Interviewer: The target is the DNA-binding transcriptional regulator BolA, from Pseudomonadota: MQSIQHQLEDRLETHFSPVFSEIVNESHMHNVPPGSESHFKVTLVSDKFDGLRLVKRHQEVYGLVADLMSGPIHALALHTMTAAEWDAKGAVPDSPDCRGGGR

The starting design is a 71-residue minibinder: SLHMNLFASLEHAEEAGEGLSDQDMKDAIDLFDRMNAMSKEEAKAYLKKVGKKYEPSMDKVIERFEKILNQ

In silico complex, binder last:
Amino acid sequence: MQSIQHQLEDRLETHFSPVFSEIVNESHMHNVPPGSESHFKVTLVSDKFDGLRLVKRHQEVYGLVADLMSGPIHALALHTMTAAEWDAKGAVPDSPDCRGGGR
Amino acid sequence: SLHMNLFASLEHAEEAGEGLSDQDMKDAIDLFDRMNAMSKEEAKAYLKKVGKKYEPSMDKVIERFEKILNQ
């Protein structure tokens, strides 16, 4: 039986063919047993997001992993981007210090 | 789940055409993702701290998030 993280990786890779993906198990930041796989942060860069509004992108990811969301995964934070959005973010000399409540 | 209920609120906002700009929707999803990475109690405290800093166009989204978190 594959780990939850490996199942996420396989499904996301197969469906989105991402140019970049990062899946981070953040369960240790919560009051859960050691070794838990209940809280993840996913960054996903894919051309399959082209033309999709952000809610639609989230809908597609949640739909793809719905059984995991109804079972072991309690929280799945998503950062979805097209390749163009990713390139623009990387090209800006960004200061992570700049922020408001809406960032 | 709590986080799926929060997301359903965003789906509603988009479908209902609540006057959210593209930036407002981006802000709402960013807020959801931040709270989705927290415990329920942390998310309640965070939203209370930052919720009034958003534009008035966000008021309905913020109110629904608060209701869901207080269930």

How does it sit?

Designer: Every structure and binding effect here is computed, not measured. On the binder's first helix, Phe7 lies against target Val55, His58, Gln59 and Tyr62, with His3, Met4, Glu11 and Glu14 making contacts on either side. The second helix runs from target Leu54 and Val55 to the strand spanning Ala75 to Leu78.

Interviewer: Suppose the binder takes Glu14 to Trp and Asp33 to Leu. What happens to binding?

Designer: It probably weakens. Glu14 forms a salt bridge with target Arg53, and Asp33 hydrogen-bonds to target His58 and the Leu78 backbone. Neither replacement offers that chemistry, but the mutant cannot be placed reliably, and either mutation could be responsible.

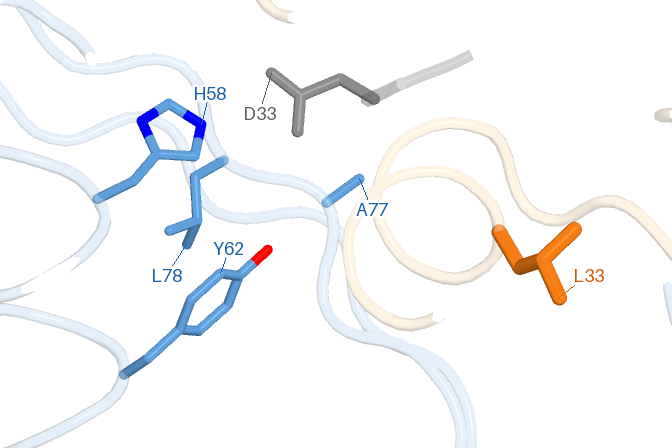
Asp33 to Leu laid onto the earlier pose, with the old side chain gray, the new one orange, and target His58, Tyr62, Ala77 and Leu78 blue. Throughout, dashed lines are the polar contacts of just the one model drawn; the text counts only contacts that most of the models share.

Interviewer: Would ordering Phe7 to Ile with Asp30 to Glu give me a better binder?

Designer: No, a worse one is predicted, with an uncertain pose. Binder Asp30 has no lasting target contact, so I suspect the lost Phe7 ring, though this pair cannot establish that.

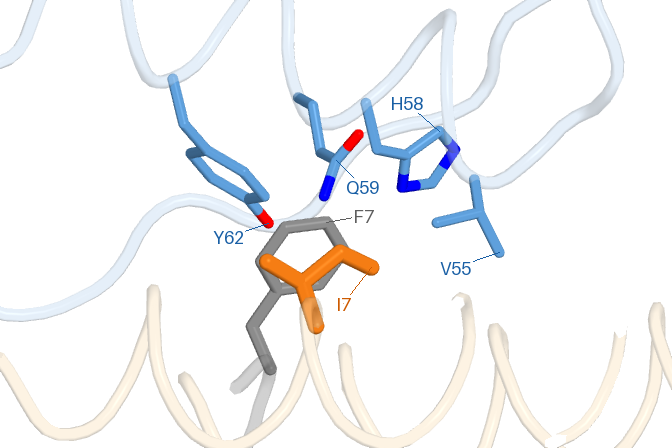
Phe7 to Ile beside target Val55, His58, Gln59 and Tyr62.

Interviewer: Would Phe7 to Ala alone strengthen the grip?

Designer: No, the predicted grip weakens. No dependable pose emerges, but a methyl group presumably cannot cover the stretch of target helix that the ring does.

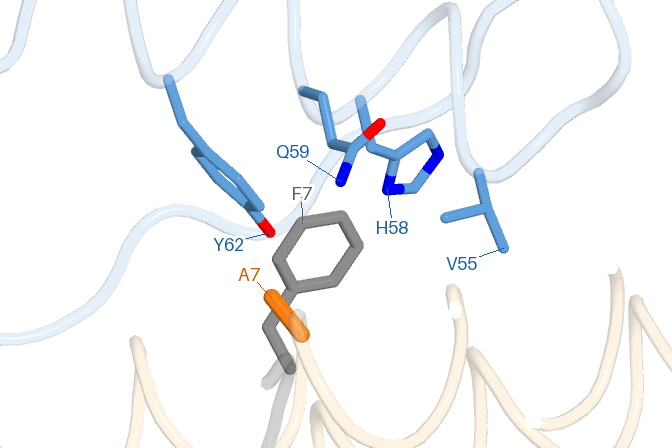
Phe7 to Ala beside target Val55, His58, Gln59 and Tyr62.

Interviewer: What if Met4 to Leu is introduced?

Designer: Binding is expected to weaken. Met4 rests against target Tyr62. Leucine is also hydrophobic, though branched, and without a trustworthy pose the cause stays open.

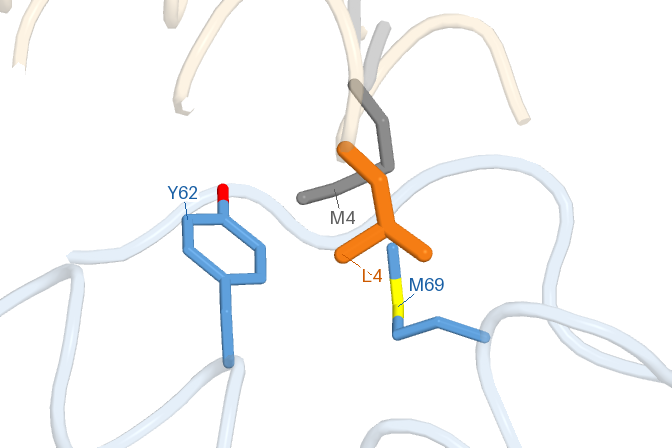
Met4 to Leu near target Tyr62 and Met69.

Interviewer: Would Glu14 to Asp with Phe32 to Met make a better binder?

Designer: Yes, a better one, by prediction. The shorter Asp14 keeps the salt bridge to target Arg53 and the contact with Val55. On the second helix, Met32 only grazes target Tyr62, where Phe32 packed. The pose shifts: binder Ile29 leaves target Val55, and Asp33 loses target His58 and Leu78. These contacts don't explain the gain, but this mutant becomes the working design.

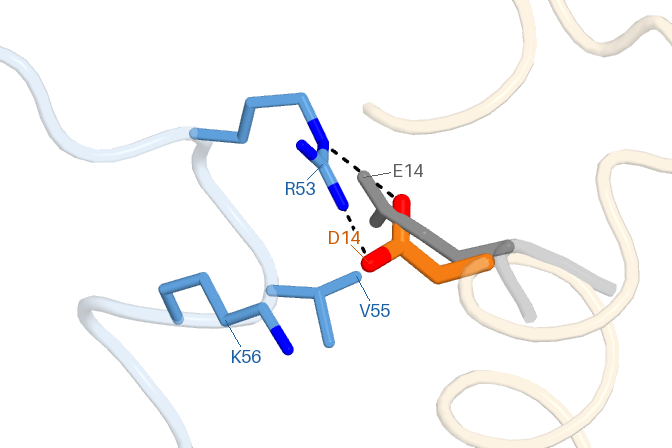
Glu14 to Asp near target Arg53, Val55 and Lys56.

Interviewer: Would Phe7 to Met with Asp33 to Phe tighten its hold?

Designer: No, the predicted hold is far weaker, and the pose is unresolved. A flexible chain replaces the ring against the target helix, while a bulky ring replaces a small polar group beside target Ala77. Either could hurt.

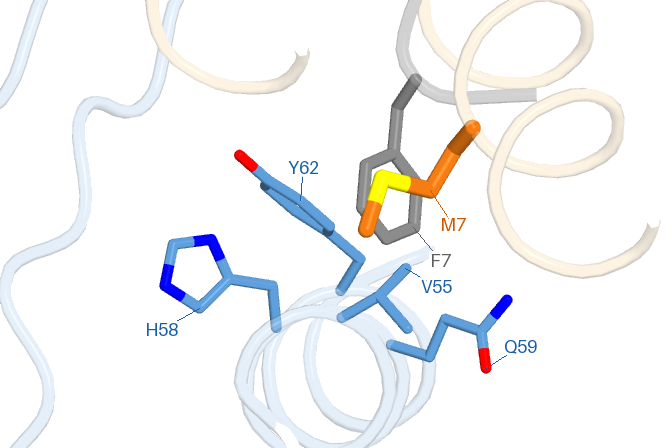
Phe7 to Met beside target Val55, His58, Gln59 and Tyr62.

Interviewer: Suppose Asp33 to Asn goes in. What happens?

Designer: Predicted binding improves. Asn33 still touches target Ala77 and adds a hydrogen bond to the Leu78 backbone, although binder Phe7 loses target Val55. A neutral amide can both donate and accept hydrogen bonds, which plausibly suits a strand's backbone better than a carboxylate does. Asn33 joins the working design.

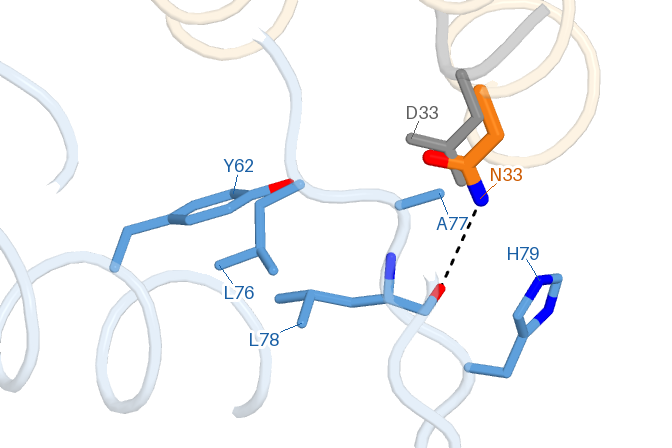
Asp33 to Asn beside target Tyr62 and Leu76 through His79.

Interviewer: Would ordering Glu11 to Tyr with Met25 to Ser improve on that?

Designer: No, expect a roughly equivalent binder. Tyr11 gives up the hydrogen bond to target Gln59 but lies against it and Val55. Ser25 touches target Leu54, where Met25 touched Val55. Binder Phe7 also regains Val55, and the binder's Leu20 backbone bonds to target Arg53. Gains and losses may cancel, and neither mutation is kept.

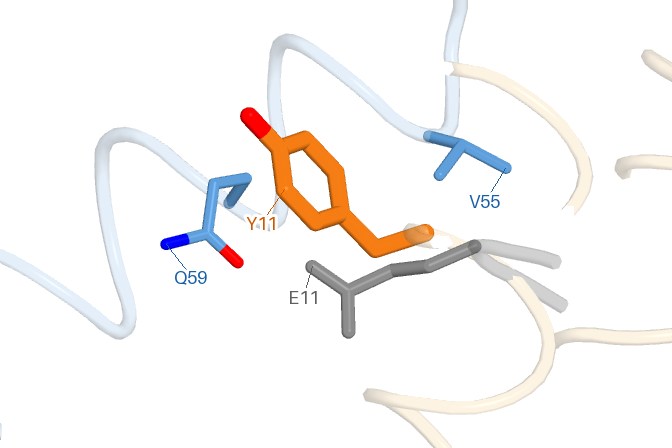
Glu11 to Tyr near target Val55 and Gln59.

Interviewer: Would Asp14 to Gly strengthen the grip?

Designer: No, it weakens in the model. The salt bridge to target Arg53 and the contact with Val55 both vanish, which likely accounts for it. Glycine may also loosen the helix.

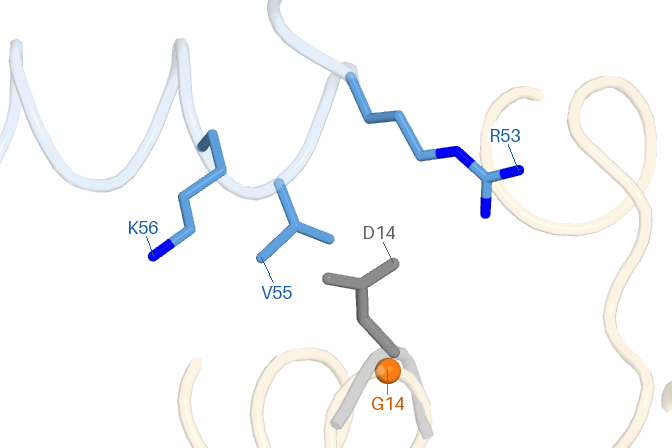
Asp14 to Gly near target Arg53, Val55 and Lys56.

Interviewer: What would Phe7 to Val do to binding?

Designer: It would probably weaken greatly. Phe7 now sits against target His58, Gln59 and Tyr62. The mutant has no reliable pose, but valine seems too short to span that surface.

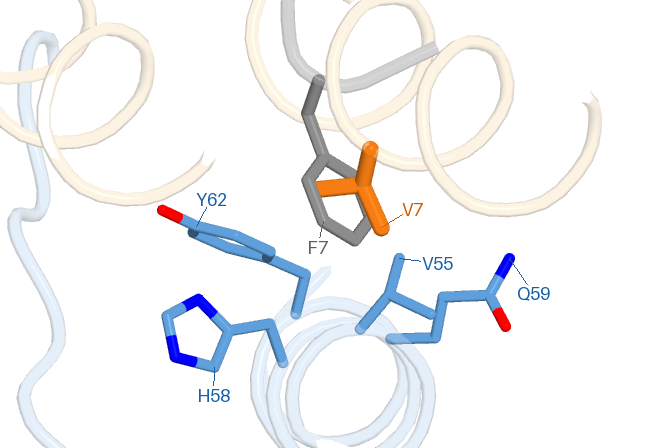
Phe7 to Val beside target Val55, His58, Gln59 and Tyr62.

Interviewer: Would Phe7 to Leu with Glu11 to Gln give me a better binder?

Designer: No, a far worse one is predicted. Yet Leu7 reaches the same target residues as Phe7, and Gln11 keeps the hydrogen bond to target Gln59. Binder His3 loses its bonds to target Tyr62 and Leu76, while the binder's Ala37 backbone gains one to target His30. These exchanges don't clearly explain so large a drop.

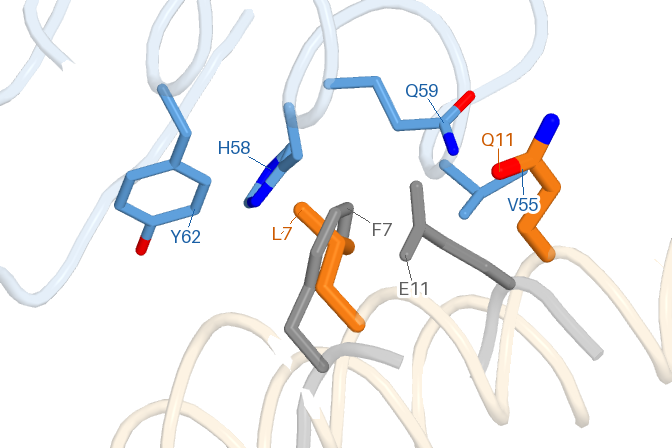
Phe7 to Leu and Glu11 to Gln beside target Val55, His58, Gln59 and Tyr62.

Interviewer: Would Asn33 to Ile firm up the hold?

Designer: No, the computed hold weakens sharply. The binder adopts a different pose, with Ile33 making no stable target contact. Isoleucine's side chain cannot hydrogen-bond to the target's Leu78 backbone, so an anchor has probably gone.

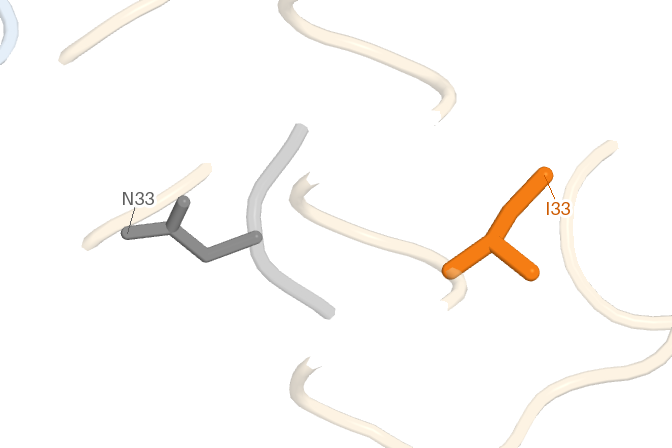
Asn33 to Ile, with the old binder laid onto the new pose and no target residue close enough to draw.

Interviewer: Suppose Met4 to Ala and Asn33 to Phe come together. What then?

Designer: Binding is expected to fall a long way. Ala4 no longer reaches target Tyr62. Phe33 lies against target His58, Ala77 and Leu78 but lacks the backbone hydrogen bond. Packing may be a poor substitute for that bond, though the mutations aren't separated here.

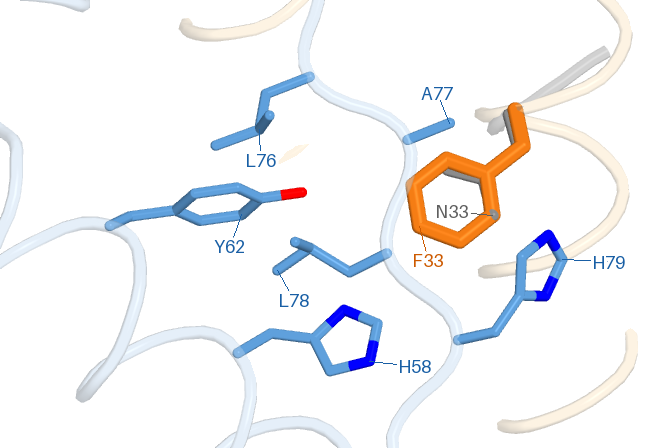
Asn33 to Phe beside target His58, Tyr62 and Leu76 through His79.

Interviewer: Would ordering Phe7 to Leu with Glu15 to Tyr get me something better?

Designer: No, something far worse, by prediction. Glu15 only brushes target Gln59, and Tyr15 finds no steady partner. The pose shifts, and binder His3 loses its hydrogen bonds. Leu7 keeps the ring's neighbours, but its presence in both this and the Gln11 mutant suggests it fits them less well.

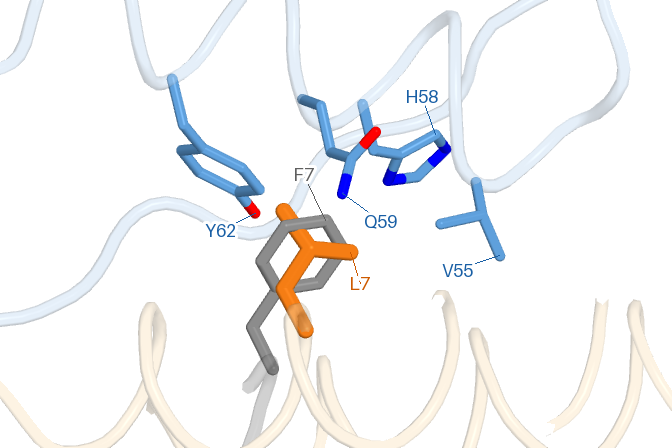
Phe7 to Leu beside target Val55, His58, Gln59 and Tyr62.

Interviewer: Would Phe7 to His strengthen the grip?

Designer: No, the modelled grip is far weaker. His7 still meets target His58, Gln59 and Tyr62, and binder Asp22 even gains a salt bridge to target Arg53, so contacts alone don't explain it. I infer that this patch prefers a larger, nonpolar ring.

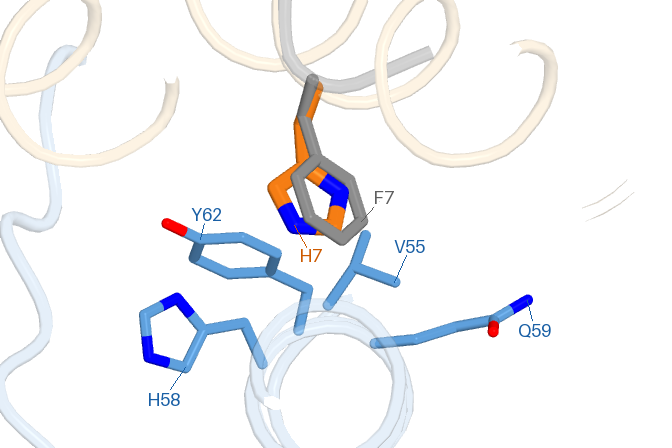
Phe7 to His beside target Val55, His58, Gln59 and Tyr62.

Interviewer: What happens with His3 to Tyr plus Glu11 to Leu?

Designer: Predicted binding weakens. His3 hydrogen-bonds to target Tyr62 and the Leu76 backbone and nestles against Met69 and Ala75, whereas Tyr3 retains only Ala75. Leu11 touches target Val55 and Gln59 but cannot hydrogen-bond to the latter. The lost polar contacts may outweigh a new salt bridge from binder Glu15 to target Lys56.

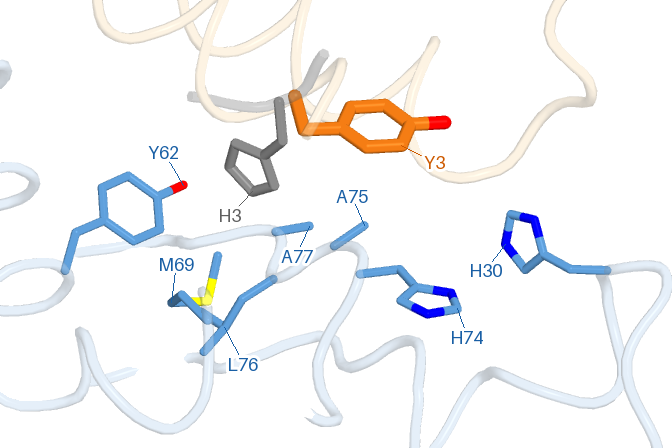
His3 to Tyr near target His30, Tyr62, Met69 and His74 through Ala77.

Interviewer: Would Met4 to Ala with Lys26 to Arg give me a better binder?

Designer: Yes, a far better one is predicted, and both mutations are kept. Arg26, on the second helix, preserves the contact with target Leu54 and adds a salt bridge to Glu85. Binder Glu11, Met25 and Ala37 gain contacts with target Val55, Leu54 and His30 respectively, while Ala4 leaves target Tyr62 and binder His3 loses its hydrogen bonds. Arginine's longer reach is an appealing explanation, but neither mutation appears alone.

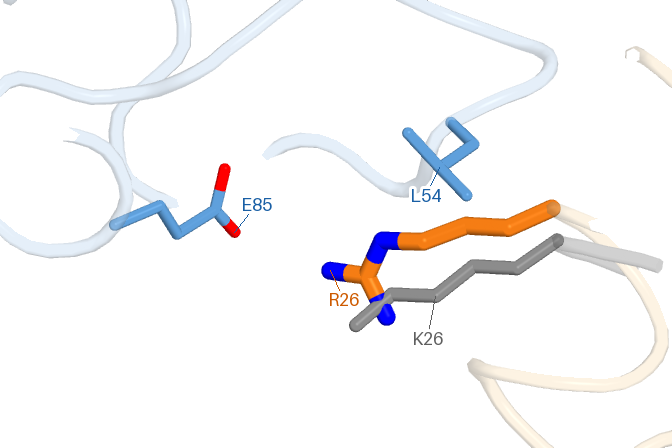
Lys26 to Arg beside target Leu54 and Glu85.

Interviewer: Which design comes out best overall?

Designer: That one, combining Met4 to Ala, Glu14 to Asp, Lys26 to Arg, Phe32 to Met and Asp33 to Asn. It is predicted to bind far better than the start, with a confidently modelled interface: SLHANLFASLEHADEAGEGLSDQDMRDAIDLMNRMNAMSKEEAKAYLKKVGKKYEPSMDKVIERFEKILNQ

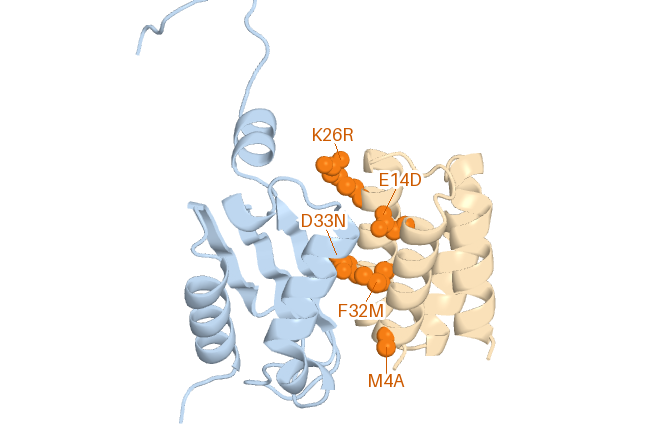
The final complex, with the target pale blue, the binder pale orange and side chains that differ from the start as orange spheres.

Interviewer: So what does this target want from a binder?

Designer: The predictions favor phenylalanine at binder position 7, against target His58, Gln59 and Tyr62, and asparagine at 33, bonding to the target's Leu78 backbone. They favor an acidic residue at 14 for target Arg53 and, at least alongside Ala4, arginine at 26 for target Glu85. Hydrophobic binder residues Met25 and Ile29 cover the area around target Leu54, while Glu11 bonds to target Gln59, though tyrosine there is tolerated when paired with Ser25.

They disfavor aliphatic residues or histidine at 7, hydrophobic side chains at 33, and losing the acid at 14. Touching the same target residues is no guarantee of the same predicted binding, since the side chain's shape and polarity appear to matter too.